Mutating a nanobody against sperm-associated antigen 7 homolog

The target is sperm-associated antigen 7 homolog from Eumalacostraca: MDLLDSIMSKMAKPPSIDDKQKKLMREQQKVLDEARSKEREELSKFRRQMEQRVHSFILDDRLEKLRLEPMEQVARSVVRDVADVAGLTTYTFGVEGEDRYVMLFKKDYPLDERELHAYRNGLEWDPAQAQRLTAQLAEAQR

The starting nanobody, numbered sequentially along its chain, is: DVQLVESGGGLVQPGGSLRLSCAASESLARIKMMAWYRQGPGEQRELVAVILDNGYPVYADSVKGRFTISRDNAKNMVYLLMSNLRPEDTAVYYCNRRGKPPWGQGTQVTVSS

The two are predicted to dock like this:
Amino acid sequence: MDLLDSIMSKMAKPPSIDDKQKKLMREQQKVLDEARSKEREELSKFRRQMEQRVHSFILDDRLEKLRLEPMEQVARSVVRDVADVAGLTTYTFGVEGEDRYVMLFKKDYPLDERELHAYRNGLEWDPAQAQRLTAQLAEAQR
Amino acid sequence: DVQLVESGGGLVQPGGSLRLSCAASESLARIKMMAWYRQGPGEQRELVAVILDNGYPVYADSVKGRFTISRDNAKNMVYLLMSNLRPEDTAVYYCNRRGKPPWGQGTQVTVSS
């Protein structure tokens, strides 16, 4: 037995895990795996529901935009991904932890900064008012 | 201004298939959304399928699983492949840029025994 083998034999071994601890660890891992599986199923269900809402929005010629209900960050990420795959424009408004939501727009919708500014300040957008302001500016520049 | 010409309609038995074509006068790559509509006798025009500029398709529930919309940007063509046709699919079919004038003449599809 060489010196290296003797040194290795005398090193302190880590405490061994007994059969009771091994069983507890396996049971804990099973609970964690089931929780992860349930979470993935809920996200998949939510994604399918959101795809259906996005498809209904796309199919409705009367709608140019869709304001969704406030959601948590994970849910909003799923919404943005679904909308991006479908080629829609998305913006996020509201305050994190309070009323943060995603708004969807048809890609051919002529979105301008005045409309975005209104939503960022929690206001509604009035296209008739915007048309009146544009007409007033054109007359003043005559 | 984009001119759109529909073709490929005809008379077909129930369960049959047809492919409709839509020829565009300018590059489809600049058109964000193309759609097929249909209008049955005495009915309002309804949207059947949409294809977005990234190739993403969306279908009305009444045709989902039976119809396939596609686009060929190199040929400036949009297609509607119709399978397992039913008498209620009888209509004039139009292609359009989200239901805005002007409309083409359309192409008649008749599903009858």

All structures and binding effects here are computed predictions, not measurements.

Is there reason to worry that the binder mutation N54F harms binding?

Prediction: Yes, binding worsens. Asn54 in CDR2 hydrogen-bonds to the backbone of target Val85, which a phenylalanine side chain cannot do. Losing that bond may be the cause, though the variant cannot be placed reliably. The starting design remains the baseline.

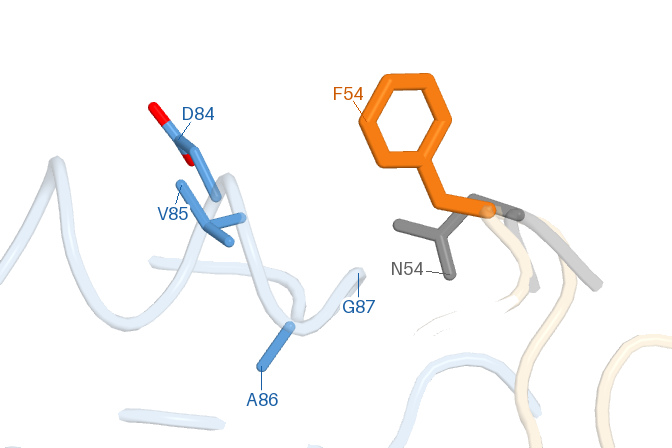
N54F is overlaid on the baseline pose near target Val85 and Ala86, with the old side chain gray, the new one orange and target residues blue. Here and below, any dashes link polar atoms that lie close in one sampled model; the text counts only contacts that most of the models share.

Is the variant with R30S, K32Y and M33R worth pursuing?

Prediction: Yes, it binds better and becomes the baseline. In CDR1, Met33 only grazes target Ile58, whereas Arg33 forms a salt bridge with target Asp61. Tyr32 lies against target Lys107 and Asp108 as the lysine did, and position 30 makes no lasting contact either way. The new charge pair plausibly helps, but the mutations are not tested separately.

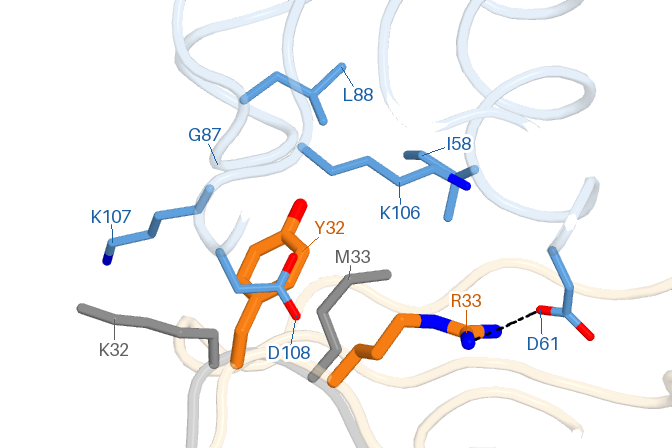
K32Y and M33R are shown with target Ile58, Asp61, Lys107 and Asp108.

Do N54H, Y56S and R98L together weaken or strengthen binding?

Prediction: They weaken it greatly. In the baseline, binder Asn54 and Tyr56 hydrogen-bond to target Val85 and His55, respectively, while Arg98 in CDR3 pairs with target Asp108. The variant docks differently, with His54 and Ser56 near target Glu42, perhaps because those polar anchors are gone.

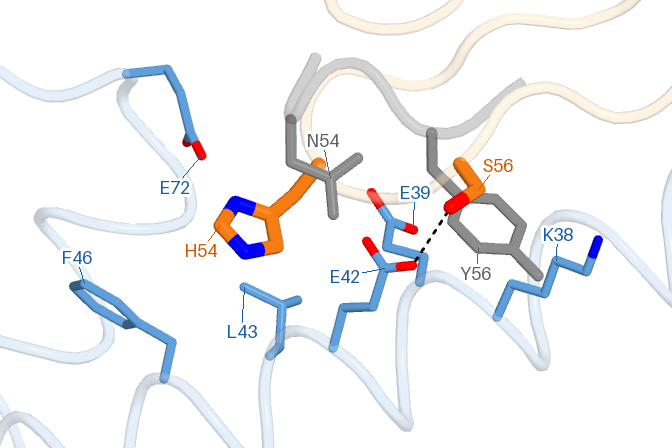
N54H and Y56S appear near target Glu42, Leu43 and Glu72, with the baseline binder overlaid on the variant's pose.

Judge the variant with R33S, L52F and Y56F: does binding drop?

Prediction: Yes, it drops sharply, and no dependable docking emerges. The binder gives up the Arg33 charge that pairs with target Asp61 and the Tyr56 hydroxyl, while a bulkier ring replaces Leu52 beside target Ile58. Any of these could contribute.

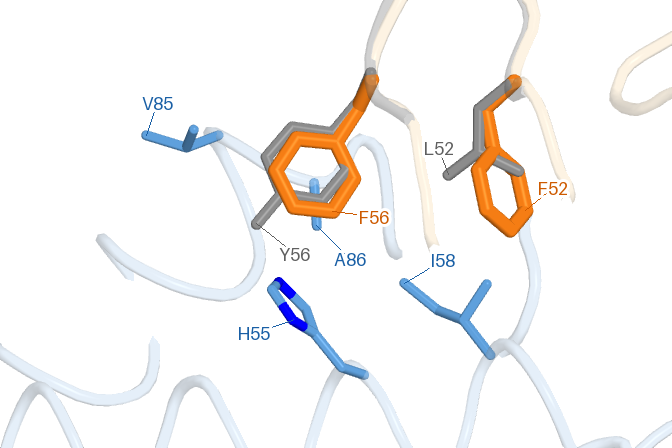
Y56F and L52F are overlaid on the baseline pose near target His55, Ile58 and Val85.

In the model, does D53S tighten or loosen the complex?

Prediction: Neither; binding is about the same, and the baseline stays. Asp53 in CDR2 forms a salt bridge with target Lys107, while serine finds no lasting partner. Binder Tyr32 gains a hydrogen bond to the backbone of target Gly87, which may offset the loss.

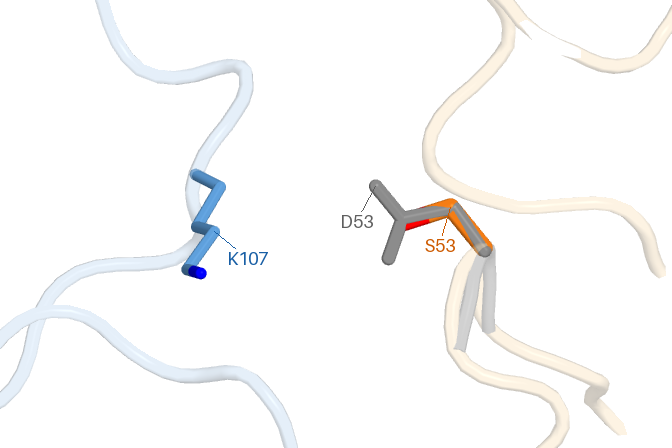
D53S is shown with target Lys107.

Does L52V make the nanobody bind better?

Prediction: Yes, binding improves, and Val52 joins the baseline. Leu52 in CDR2 rests against target Ile58, whereas the shorter valine just brushes target Ala86 and Gly87. The benefit seems indirect: binder Tyr32 gains a hydrogen bond to the Gly87 backbone, and binder Arg33 gains salt bridges with target Glu64 and Asp108.

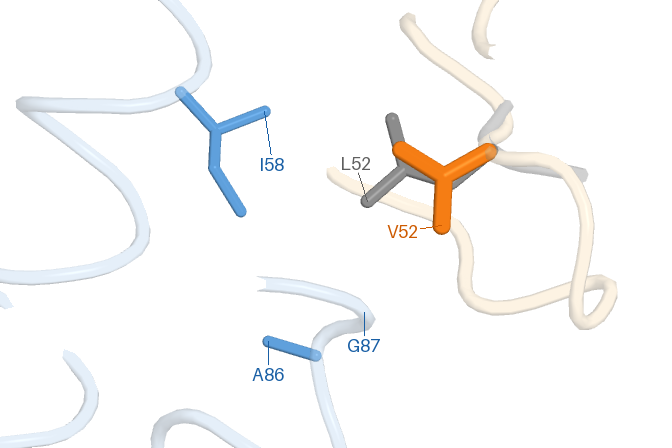
L52V is shown with target Ile58, Ala86 and Gly87.

Should pairing Y56V with G99S raise concern about binding?

Prediction: Yes, binding becomes much worse, with no trustworthy pose. Valine can neither supply binder Tyr56's hydrogen bond to target His55 nor, presumably, match the ring's reach across target His55, Val85 and Ala86. Gly99 in CDR3 only skims target Asp61, though its replacement could also matter.

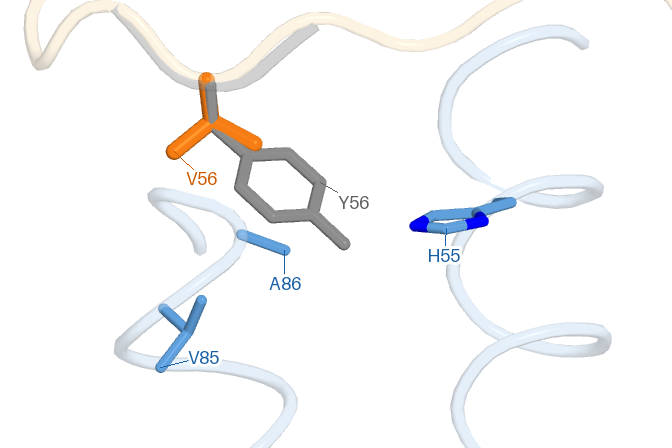
Y56V is shown with target His55, Val85 and Ala86.

Is the variant with Y32K and Y56F worth taking further?

Prediction: No, it binds far worse. Binder Phe56 keeps the ring's packing but loses the hydrogen bond to target His55. Lys32 hardly reaches the target, giving up tyrosine's bond to Gly87 and its packing along Lys106 to Asp108. Binder Arg33 also loses its bridges to target Glu64 and Asp108, so the disruption extends beyond the mutated positions.

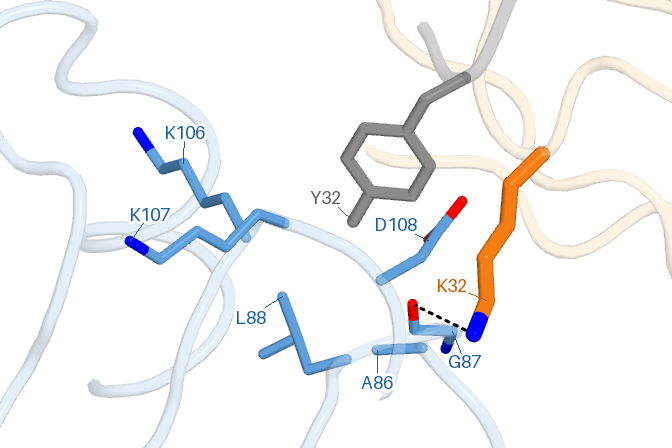
Y32K is shown with target Gly87, Lys106, Lys107 and Asp108.

Does Y56R strengthen or weaken binding?

Prediction: It weakens binding severely, leaving the pose uncertain. This single mutation isolates the importance of binder Tyr56. Arginine can donate hydrogen bonds, but its flexible, charged chain is probably a poor substitute for a flat ring against target His55, Val85 and Ala86.

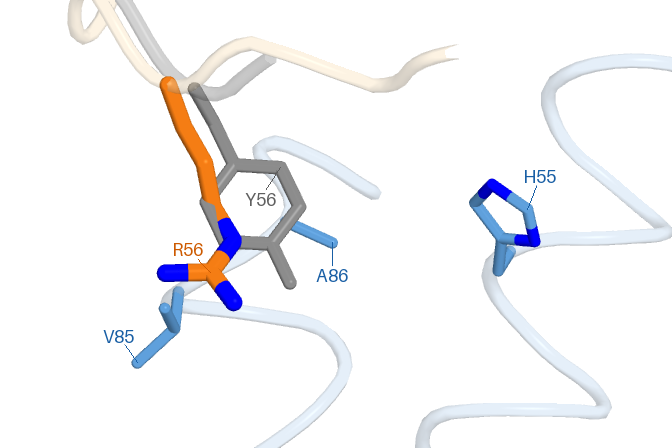
Y56R is shown with target His55, Val85 and Ala86.

Consider Y32N, V52L and Y56F together: does binding fall?

Prediction: Yes, it falls steeply, and the model finds no convincing placement. The binder loses the Tyr32 ring that lies along target Lys106 to Asp108, reverses the favorable valine mutation, and drops the Tyr56 hydroxyl near target His55. Their effects cannot be separated here.

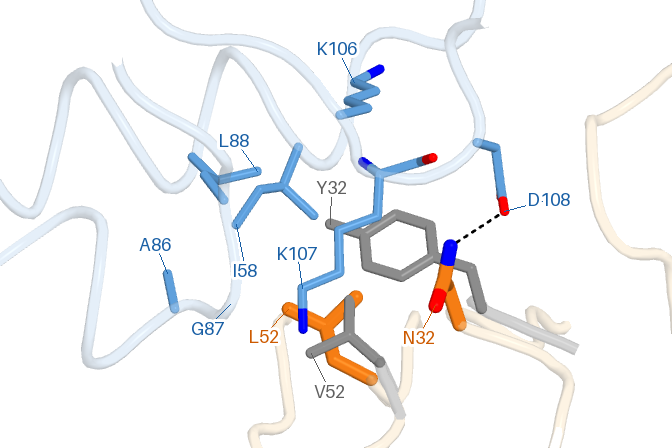
Y32N and V52L are shown with target Ile58, Gly87, Lys107 and Asp108.

Do D53Y, N54W and V58Y tighten or loosen the modelled complex?

Prediction: They loosen it greatly, leaving no reliable pose. In the baseline CDR2, Asp53 pairs with target Lys107, Asn54 bonds to target Val85, and Val58 nestles against target His55, Ile58 and Leu59. Large aromatics may both disrupt the polar contacts and crowd this surface.

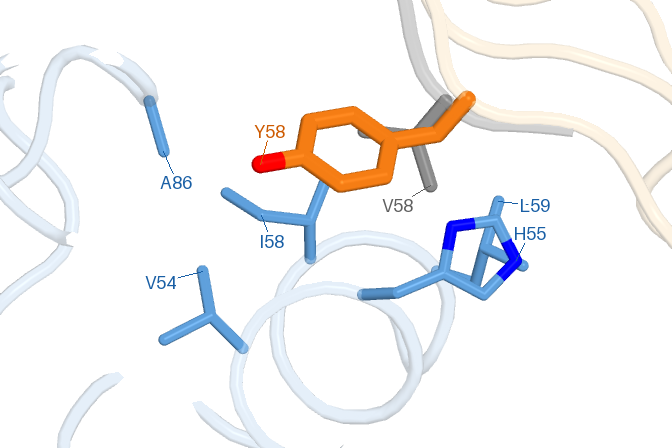
V58Y is shown with target His55, Ile58 and Leu59.

Do V52M and R98K make the nanobody bind better?

Prediction: Yes, binding goes up, and both enter the baseline. Binder Met52 reaches target Ile58, which valine does not. Binder Lys98 stays against target Asp108 without arginine's salt bridge, and binder Arg33 adds packing against target Lys106. Flexible methionine may restore hydrophobic contact without disturbing its neighbors, but neither mutation can be credited alone.

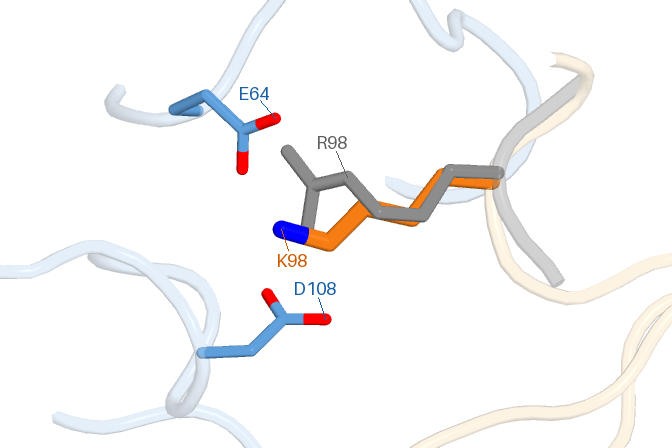
R98K is shown with target Glu64 and Asp108.

Is R33H a cause for worry about binding?

Prediction: Yes, binding deteriorates sharply. Binder Arg33 bridges to target Glu64 and Asp108 and rests against Lys106 despite their like charges. Histidine, shorter and mostly neutral, holds no stable contact, and binder Tyr32 loses packing against target Gly87 and Lys106. Both reach and charge probably matter.

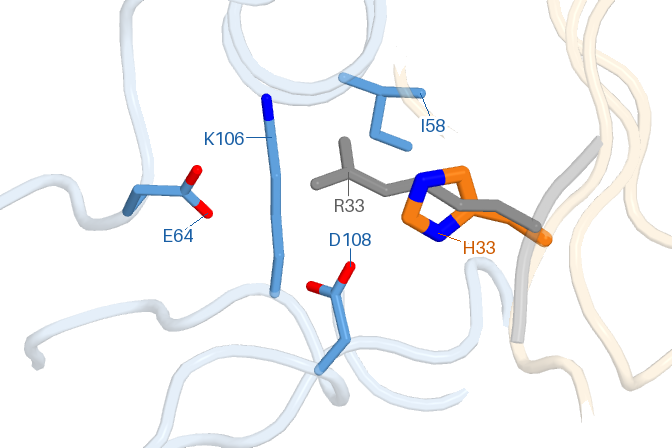
R33H is shown with target Glu64, Lys106 and Asp108.

Does the variant with Y56R and K98E merit pursuing?

Prediction: No, it binds much worse, and its docking is unresolved. Y56R, already harmful alone, removes the ring beside target His55. K98E puts a negative charge where lysine meets target Asp108, which could add repulsion.

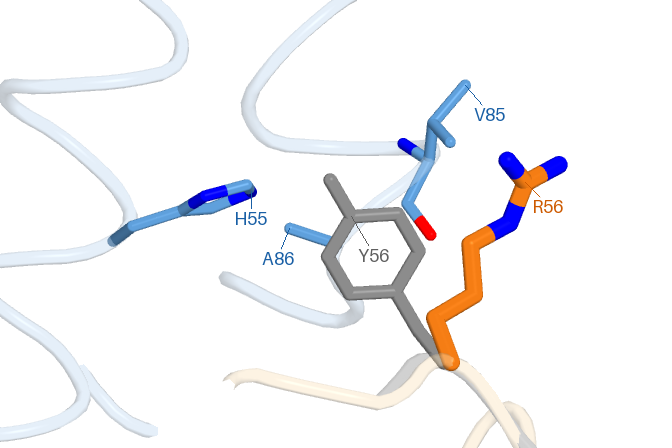
Y56R is overlaid on the baseline pose near target His55, Val85 and Ala86.

Do R33M and Y56F weaken or strengthen binding?

Prediction: They weaken it. Binder Met33 cannot form arginine's salt bridges to target Glu64 and Asp108, and Phe56 packs as tyrosine does but without the bond to target His55. Binder Lys98 shifts from target Asp108 to Leu59, Asp61 and the Ile58 backbone, possibly cushioning the loss.

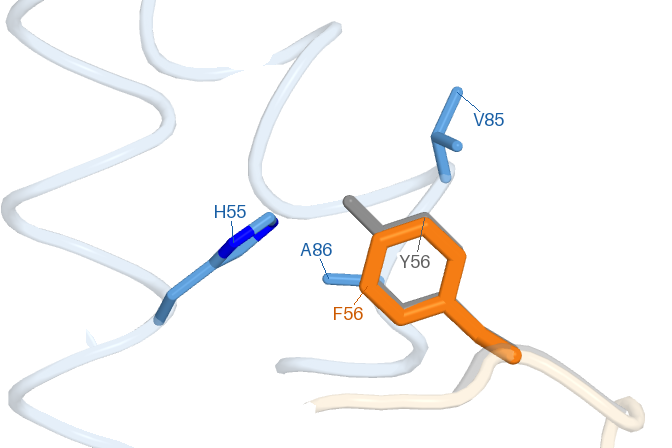
Y56F is shown with target His55, Val85 and Ala86.

Assess the variant with N54L and Y56P: does binding decline?

Prediction: Yes, it declines steeply, with no credible pose. Neither new side chain can make the hydrogen bonds that binder Asn54 and Tyr56 form with target Val85 and His55. Proline also removes the aromatic surface and may distort CDR2.

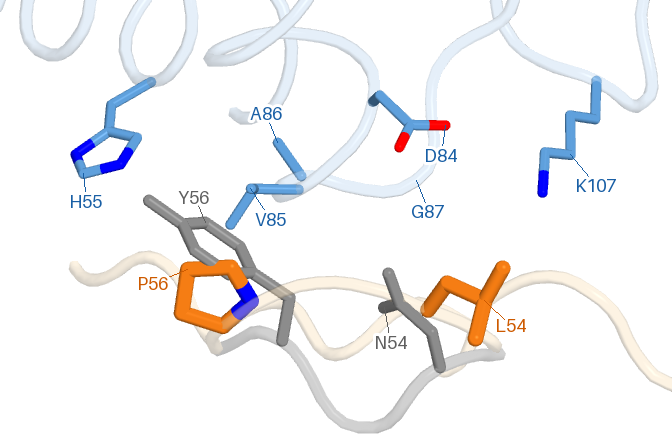
N54L and Y56P are overlaid on the baseline pose near target His55, Val85 and Ala86.

In the model, do Y56I and G99N tighten or loosen the complex?

Prediction: They loosen it greatly. Binder Ile56 merely brushes target Val85, losing tyrosine's hold on His55 and Ala86, while Asn99 only skims target Asp61, as glycine does. Binder Arg33 also loses its bridge to target Glu64. The contacts point toward position 56 without isolating it.

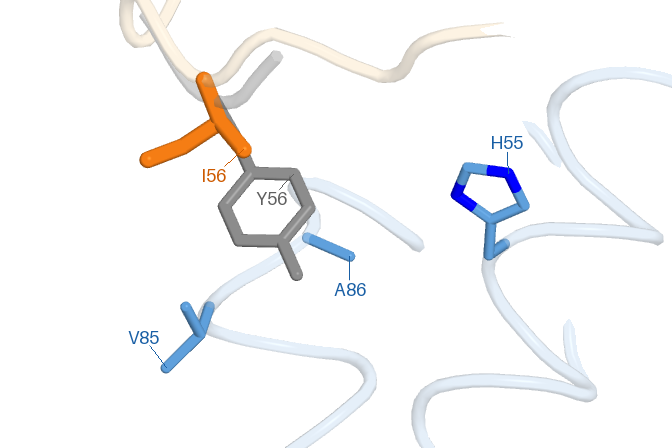
Y56I is shown with target His55, Val85 and Ala86.

The best design carries R30S, K32Y, M33R, L52M and R98K, has a confidently modelled interface, and is predicted to bind far better than the start: DVQLVESGGGLVQPGGSLRLSCAASESLASIYRMAWYRQGPGEQRELVAVIMDNGYPVYADSVKGRFTISRDNAKNMVYLLMSNLRPEDTAVYYCNRKGKPPWGQGTQVTVSS

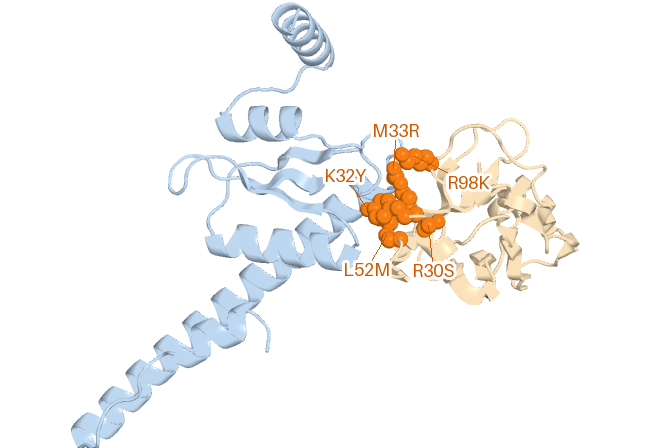
The final complex shows the target in pale blue and the binder in pale orange, with side chains that differ from the start as orange spheres.

The predictions favor a binder with tyrosine at 56, offering a ring for target His55, Val85 and Ala86 and a hydrogen bond to His55. They also favor a long, positive arginine at 33 for target Glu64 and Asp108. Binder Asn54 and Tyr32 supply hydrogen bonds to the target backbone, although position 32 is never mutated alone.

Around these, the preferred design sets hydrophobic Leu47, Val50, Met52 and Val58 against target Ile58 and Leu59, framework Tyr37 against target Asp61, and Lys98 against target Asp108. Binder positions 37, 47 and 50 are untested, and the Asp53 salt bridge appears dispensable. The predictions argue against replacing binder Tyr56 or Arg33, putting phenylalanine at 54, or loading CDR2 with several extra aromatics.